# Designing a minibinder for a HicB family protein

A phenylalanine on one of the target's strands, just past a glycine-containing loop, lies within reach of two binder helices. The target is a putative RNase H-like HicB family nuclease from Pseudomonadota, and the binder has 77 residues and three helices. All structures and effects here are computed, by comparing predicted interfaces, rather than measured.

Target sequence: MRYPIAIELGDEEHCYGVVVPDLPGCFSSGDSIDDAITNAHEAVMLHLESYLDQGLAFPKPLPIDEHRKNPEFDGWVWAMVSVDLSQLDDNVERVNITVPKRVLRVIDEGAKRAGENRSSFLAKAGLDAARVALEAAIK

Starting binder: MSVEMLALLFILQFRRALGRSLKAGKMVYENQKRYVDNFAPEKDKPELYRVLDLIEARVKEGEAEEAAYRKKYGLNR

Predicted complex (target, then binder):
């Protein structure tokens, strides 16, 4: 699967900017066209993983020729980012954790009521807590 | 995609770019803001603007740090 990327050329004061038109809200940057393509691949993968995590179909990429009709991209450079779907399907890491028995019992009861297994419930809860912490650390 | 997930992606995009340079972080921020201003669904704007306010504050802090650094070395030249 391939997604077009639009690269705004940089200068002494600005990095190269990357927009992925078919993935709303997917942005990155680079110090050169080659660097921008590399960073865009990482940004696209993260975006598509988020679609998978939410059980959503991937947005279908349009041809570059359709996107080039948008005058906001005049003077931008176009490239393609290739996505290996096999790397998206199951990038799961097995981990061992130690949890107090009382706490684990409450976690498992919560997971059951939410219709989830232990691992899924923990991953969602941990991600939500991580988001809050990352927002606080931006300051 | 949920707005909460997109907000997290904004944070991750910005942090990764900022780790390379302030210029990179600013470029990402500017595109994020343009998207929210012009293209984001209205239902998503409150949460996305909340996160962008945090990102903008960090950009302005970085700009102030760079300005202070240039002034210090300008006095030493």
């Amino acid at each position: 699967m391939r997604y077009p990327i639009a690269i705004e050329l940089g200068d002494e004061e600005h990095c190269y900017g990357v927009v992925v038109p078919d993935l709303p809200g997917c942005f990155s940057s680079g110090d050169s066209i080659d660097d921008a393509i590399t960073n865009a691949h990482e940004a696209v993968m993260l975006h598509l993983e988020s679609y998978l995590d939410q059980g959503l179909a991937f947005p279908k990429p349009l041809p570059i020729d359709e996107h080039r009709k948008n005058p906001e991209f005049d003077g931008w450079v176009w490239a393609m980012v290739s996505v290996d779907l096999s790397q998206l399907d199951d990038n799961v890491e097995r981990v061992n954790i130690t949890v107090p028995k009382r706490v684990l019992r409450v976690i498992d009861e919560g997971a059951k009521r939410a219709g989830e297994n232990r691992s899924s419930f923990l991953a969602k809860a941990g991600l939500d807590a991580a988001r809050v912490a990352l927002e606080a650390a931006i300051k | 995609m949920s707005v909460e997930m997109l907000a997290l992606l904004f944070i991750l995009q910005f942090r990764r770019a900022l780790g390379r340079s302030l210029k990179a972080g600013k470029m990402v921020y500017e595109n994020q803001k343009r998207y929210v201003d012009n293209f984001a669904p209205e239902k998503d704007k409150p949460e996305l603007y909340r996160v962008l306010d945090l990102i903008e504050a960090r950009v302005k802090e970085g700009e102030a740090e760079e300005a202070a650094y240039r002034k210090k070395y300008g006095l030493n030249r």

Each mutant is built on the current lead, initially the starting binder, and is dropped unless it outperforms that lead. Substitutions are always in the binder.

## The strands and neighboring loops

Problem: Binder Ala24 grazes target Cys15 and Ser29, and Phe39 grazes target Glu72. What follows from Ala24 to Val with Phe39 to Tyr?

Solution: The pair is predicted to be very harmful. Valine packs against both neighbors, with a backbone hydrogen bond to Ser29, and tyrosine hydrogen-bonds to Glu72. These gains leave the result unexplained.

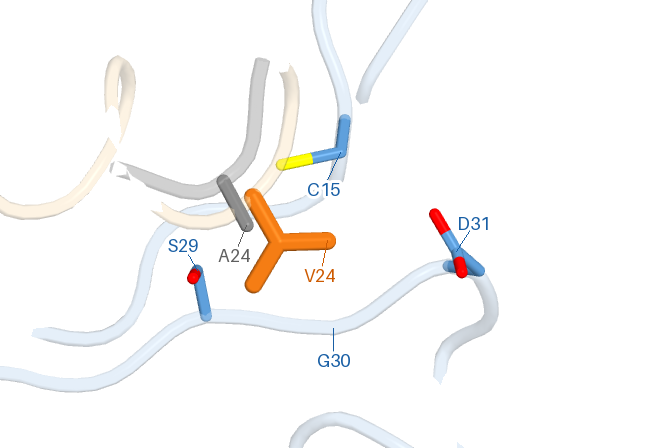
Ala24 to Val near target Cys15 and Ser29, with the old side chain gray, the new one orange and target residues blue. These views use one predicted model apiece and draw its polar contacts as dashes; the text goes by what most predictions agree on, which may be fewer bonds.

Problem: Binder Leu8 rests on target Leu127 and Arg131, and Lys23 on target Glu13 and Cys15. How does Leu8 to Val with Lys23 to Arg fare?

Solution: It is inferior by the score. Arginine trades Glu13 for a hydrogen bond to the target's Glu12 backbone, while valine, probably too short, loses Leu127.

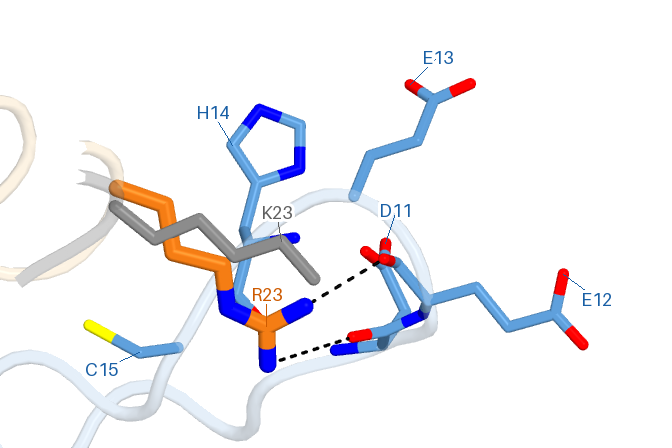
Lys23 to Arg beside target Glu12, Glu13 and Cys15.

Problem: Binder Phe10 covers target Gly25 and Phe27, while Ile11 meets target Glu135 and Ile138. What do Phe10 to Ile and Ile11 to Thr do?

Solution: They are predicted to destabilize the complex greatly. Threonine touches target Leu134 and Ile138, but Ile10 finds no steady partner, and binder Leu6 loses Gly25. Glycine leaves backbone exposed, which a flat ring may cover better.

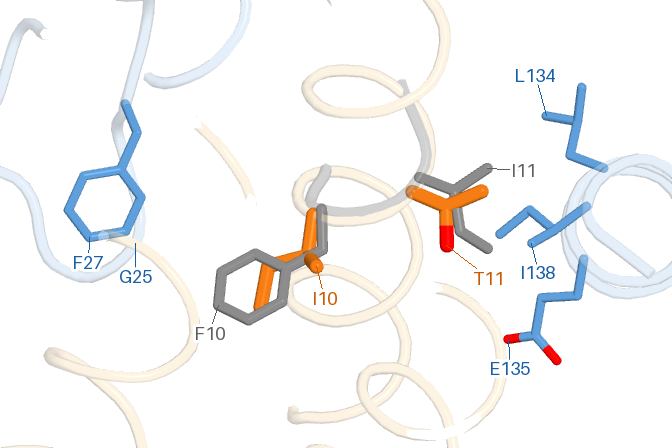
Phe10 to Ile and Ile11 to Thr, with target Gly25, Phe27, Leu134, Glu135 and Ile138.

Problem: Binder Glu4 brushes target Arg131, and Ala24 brushes target Cys15 and Ser29. What about Glu4 to Leu with Ala24 to Phe?

Solution: This mutant is far inferior by the score. Leu4 still only brushes Arg131, Phe24 has no lasting contact, and the binder shifts, shedding contacts with target Gln54, Gly25 and Phe27. Both enlargements of position 24 accompany large losses, suggesting limited room.

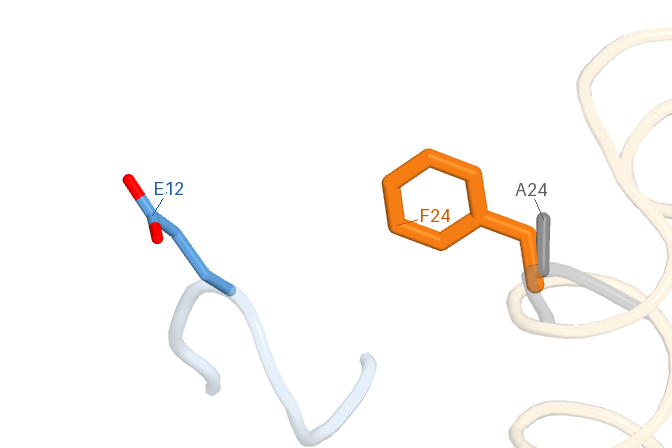
Ala24 to Phe near target Glu12, with the old binder laid onto the new pose.

Problem: Binder Leu6 lies against target Gly25, and Glu61 skims target Lys139. What happens with Leu6 to Lys and Glu61 to Gln?

Solution: Severe harm is predicted, and the binder cannot be placed reliably. Position 6 may need leucine's nonpolar shape, but there are no trustworthy contacts to check.

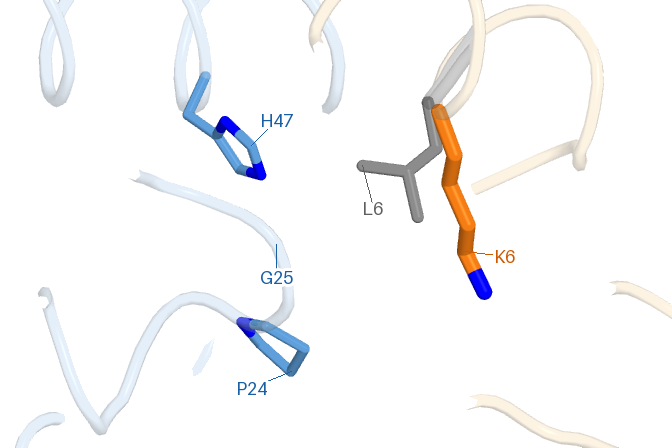
Leu6 to Lys, laid onto the earlier pose, near target Pro24, Gly25 and His47.

Problem: Binder Met5 contacts target Ser50 and Gln54, and Gln32 contacts target Phe27. How do Met5 to Leu and Gln32 to Trp compare?

Solution: Strong destabilization is predicted, again with an uncertain binding position. Tryptophan's bulk or leucine's branching could be responsible.

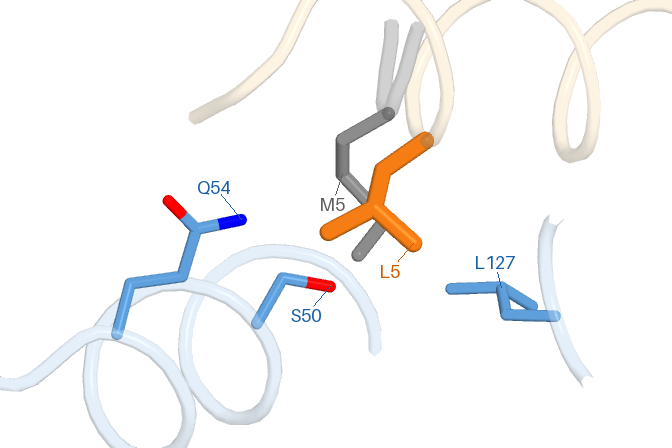
Met5 to Leu near target Ser50, Gln54 and Leu127.

Problem: Binder Met27 lies across target Cys15, Gly17 and Ser29, while Lys43 has no steady contact. What comes of Met27 to Lys with Lys43 to Glu?

Solution: The pair is predicted to be helpful, and this mutant becomes the current lead. Lys27 keeps Cys15 and Gly17 and adds a salt bridge to target Glu8, while Glu43 remains without a partner. Lysine plausibly suits this spot because its hydrocarbon stem packs while its tip reaches the acid.

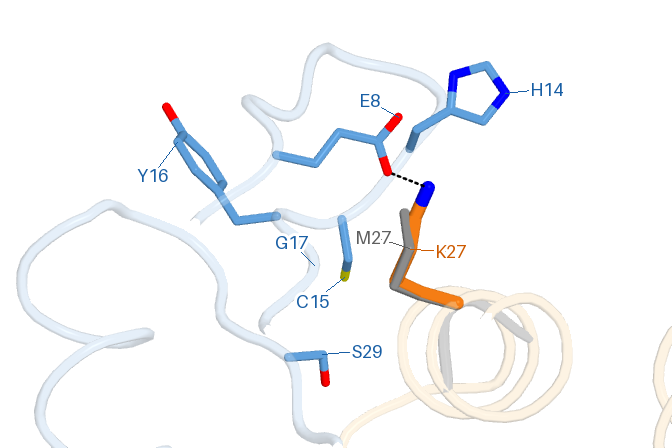
Met27 to Lys among target Glu8, Cys15, Gly17 and Ser29.

Problem: Binder Arg15 touches target Leu134, and Lys27 bridges to target Glu8. What follows from Arg15 to Leu with Lys27 to Asn?

Solution: By the score, the mutant is inferior. Leu15 touches target Ile138 instead, and Asn27 retains only target Cys15. Added packing elsewhere apparently cannot offset a short, neutral residue at 27.

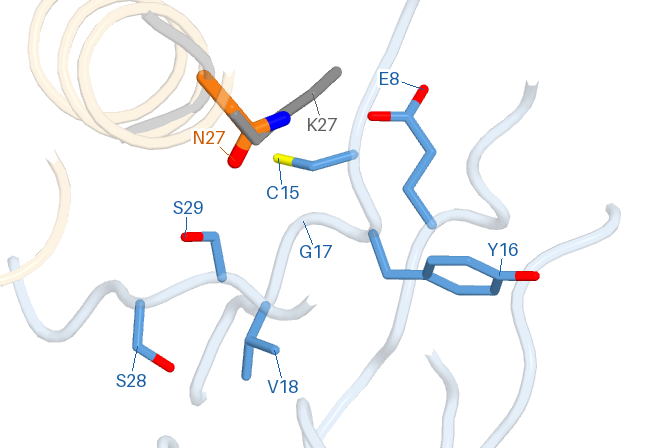
Lys27 to Asn near target Glu8, Cys15 and Gly17.

Problem: Binder Phe10 and Gln32 both meet target Phe27, and Phe10 also covers target Gly25. What do Phe10 to Trp and Gln32 to His do?

Solution: They are predicted to be very harmful. Histidine keeps Phe27, but tryptophan loses it and hydrogen-bonds to the Gly25 backbone. Binder Gln13 loses both its own bond there and its Phe27 contact, suggesting that the larger ring displaces it.

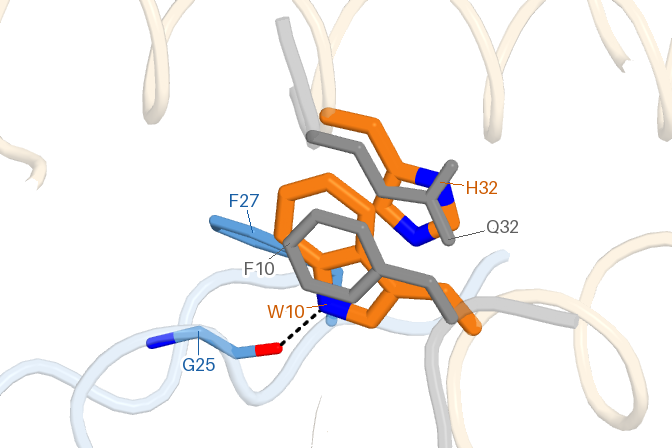
Phe10 to Trp and Gln32 to His beside target Gly25 and Phe27.

## The helical patches and the central loop

Problem: Binder Tyr35 spans target Pro24, Gly25 and Phe27, while Arg50 pairs with target Glu135 near the like-charged target Arg131. How does Tyr35 to Asn with Arg50 to Gln fare?

Solution: A large destabilization is predicted. Asparagine reaches only Phe27, and glutamine has no steady contact. Either the uncovered loop or the missing salt bridge could matter.

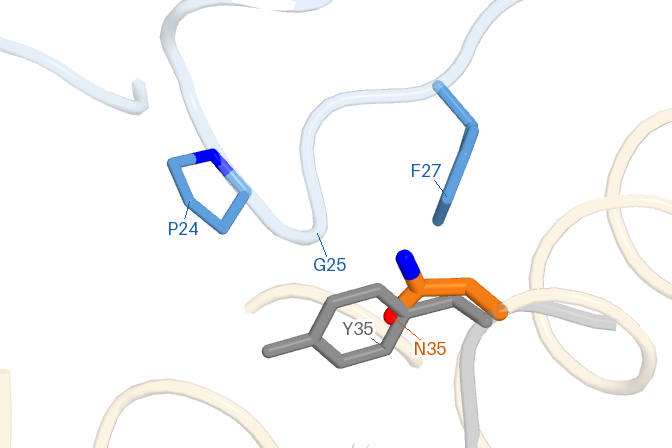
Tyr35 to Asn beside target Pro24, Gly25 and Phe27.

Problem: Binder Met5 contacts target Ser50 and Gln54, and Leu6 contacts target Gly25. What about Met5 to Leu with Leu6 to Ile?

Solution: The score rates this mutant far inferior. Leu5 keeps only Gln54, and Ile6 loses Gly25. All these side chains are hydrophobic, so shape and reach probably make the difference.

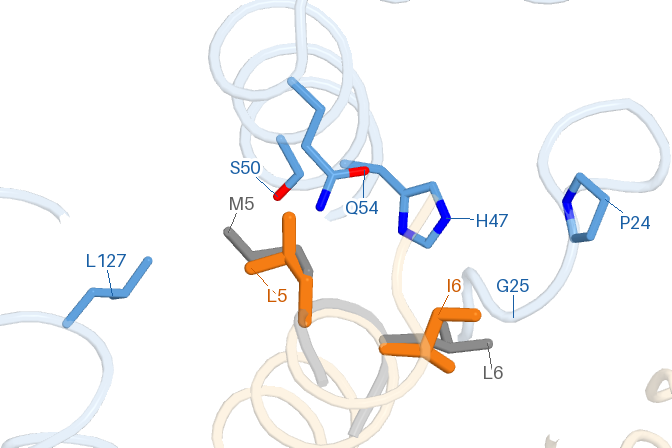
Met5 to Leu and Leu6 to Ile near target Gly25, Ser50 and Gln54.

Problem: Binder Phe39 grazes target Glu72, and Arg50 bridges to target Glu135. What happens with Phe39 to Glu and Arg50 to Ala?

Solution: The pair is predicted to be harmless but no improvement, although Glu39 sits near a like charge and the bridge disappears. Relief of repulsion, between Arg50 and target Arg131 and between binder Glu47 and Glu135, may compensate. This points to Tyr35 to Asn as the likelier cause of the earlier loss.

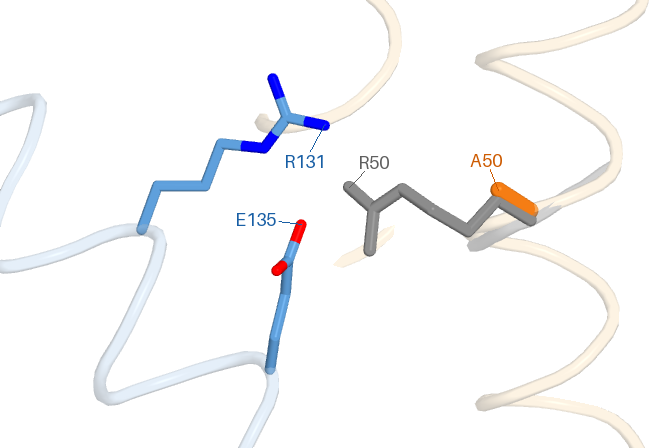
Arg50 to Ala near target Arg131 and Glu135.

Problem: Binder Lys27 pairs with target Glu8, and Arg58 leans on target Ile138. What comes of Lys27 to Ile with Arg58 to Asp?

Solution: Substantial harm is predicted. Asp58 keeps Ile138, but isoleucine merely skims the strands, apparently lacking lysine's reach as well as its charge.

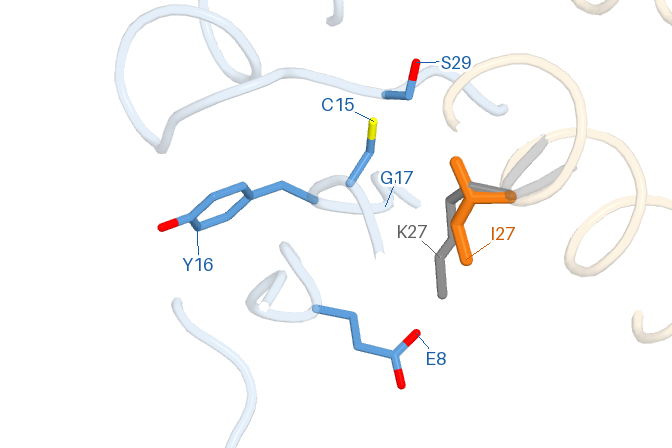
Lys27 to Ile near target Glu8, Cys15, Gly17 and Ser29.

Problem: Binder Leu9 sits on target Leu46 and His47, and Tyr35 on target Pro24, Gly25 and Phe27. How do Leu9 to Ile and Tyr35 to Trp compare?

Solution: They are predicted to destabilize the complex. Tryptophan preserves all three contacts, but isoleucine loses Leu46, and binder Leu6 loses Gly25. Looser packing along the first helix is a plausible cause.

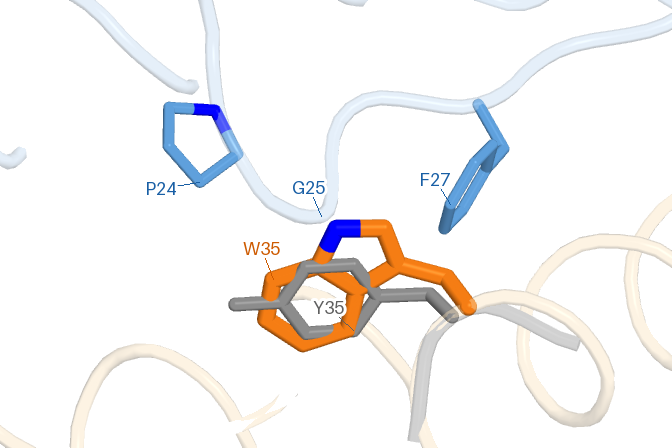
Tyr35 to Trp beside target Pro24, Gly25 and Phe27.

## The strand face and the C-terminal helix

Problem: Binder Asn31 touches target Phe27, and Leu54 touches target Glu135. What follows from Asn31 to Leu with Leu54 to Lys?

Solution: Superior by the score, this mutant becomes the current lead. Leu31 covers target Gly17 as well as Phe27, while Lys54 adds a salt bridge to Glu135 and packs against target Ile138. Each seems better matched to its surroundings, one nonpolar and one acidic, though their contributions cannot be separated.

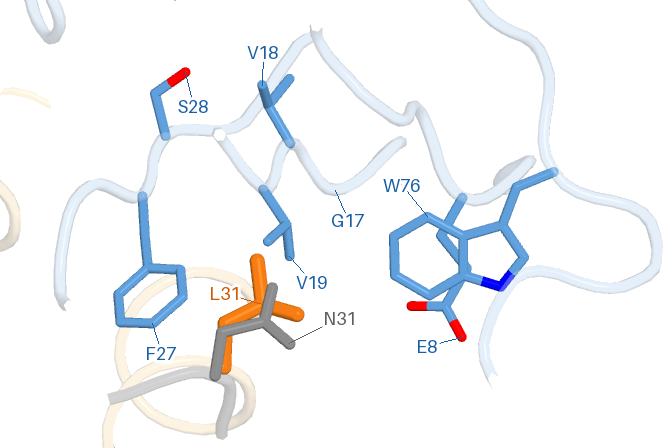
Asn31 to Leu near target Gly17, Val19 and Phe27.

Problem: Binder Arg20 hydrogen-bonds to target Ser29, and Lys27 bridges to target Glu8. What do Arg20 to Tyr and Lys27 to Leu do?

Solution: The prediction is that they are harmful. Tyrosine only brushes target Asn39, and leucine keeps target Cys15 and Gly17 without the bridge. Binder Lys23 also loses several loop contacts. Packing alone seems insufficient here.

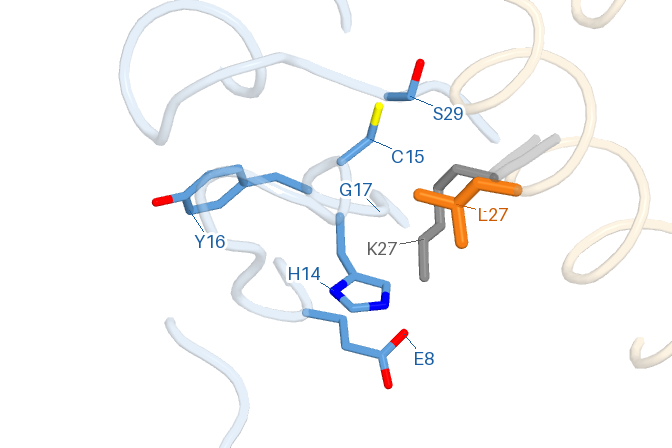
Lys27 to Leu near target Glu8, Cys15, Gly17 and Ser29.

Problem: Binder Ile11 meets target Leu134, Glu135 and Ile138, while Arg34 skims target Glu8 and Trp76. What about Ile11 to Thr with Arg34 to Met?

Solution: They are predicted to be harmless, without gain. Threonine keeps Leu134 and Ile138, and methionine has no steady contact. This tolerance suggests that Phe10 to Ile drove the earlier loss involving Thr11.

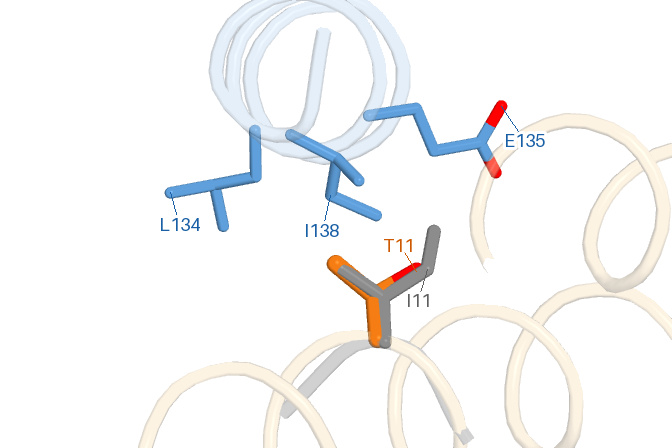
Ile11 to Thr beside target Leu134, Glu135 and Ile138.

## What the target wants

The best design carries Met27 to Lys, Lys43 to Glu, Asn31 to Leu and Leu54 to Lys. It is far superior to the start by the score, with a confidently predicted interface.

Final binder: MSVEMLALLFILQFRRALGRSLKAGKKVYELQKRYVDNFAPEEDKPELYRVLDKIEARVKEGEAEEAAYRKKYGLNR

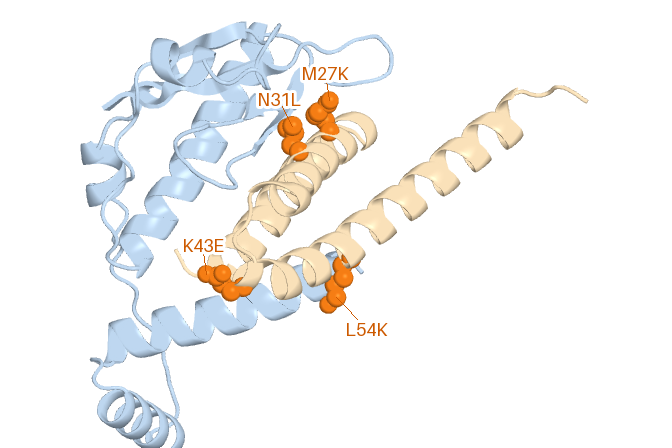
The final complex, with the target pale blue, the binder pale orange and the substituted side chains as orange spheres.

Because substitutions come in pairs, individual preferences remain inferences. The predictions favor close coverage of target Pro24, Gly25 and Phe27 by binder Leu6, Phe10, Leu31 and an aromatic ring at 35, with Gln13 hydrogen-bonding to the backbone and Gln32 alongside. Binder Met5, Leu8 and Leu9 supply packing against the target's helices.

Around this core, the predictions favor long, positive side chains: binder Lys27 for target Glu8 and Lys54 for target Glu135. Binder positions 11, 34, 39 and 50 appear more forgiving. The changes to avoid are enlarging Ala24, replacing Phe10, shrinking Tyr35, removing the charge at 27, and exchanging the first helix's packing leucines for isoleucine or valine.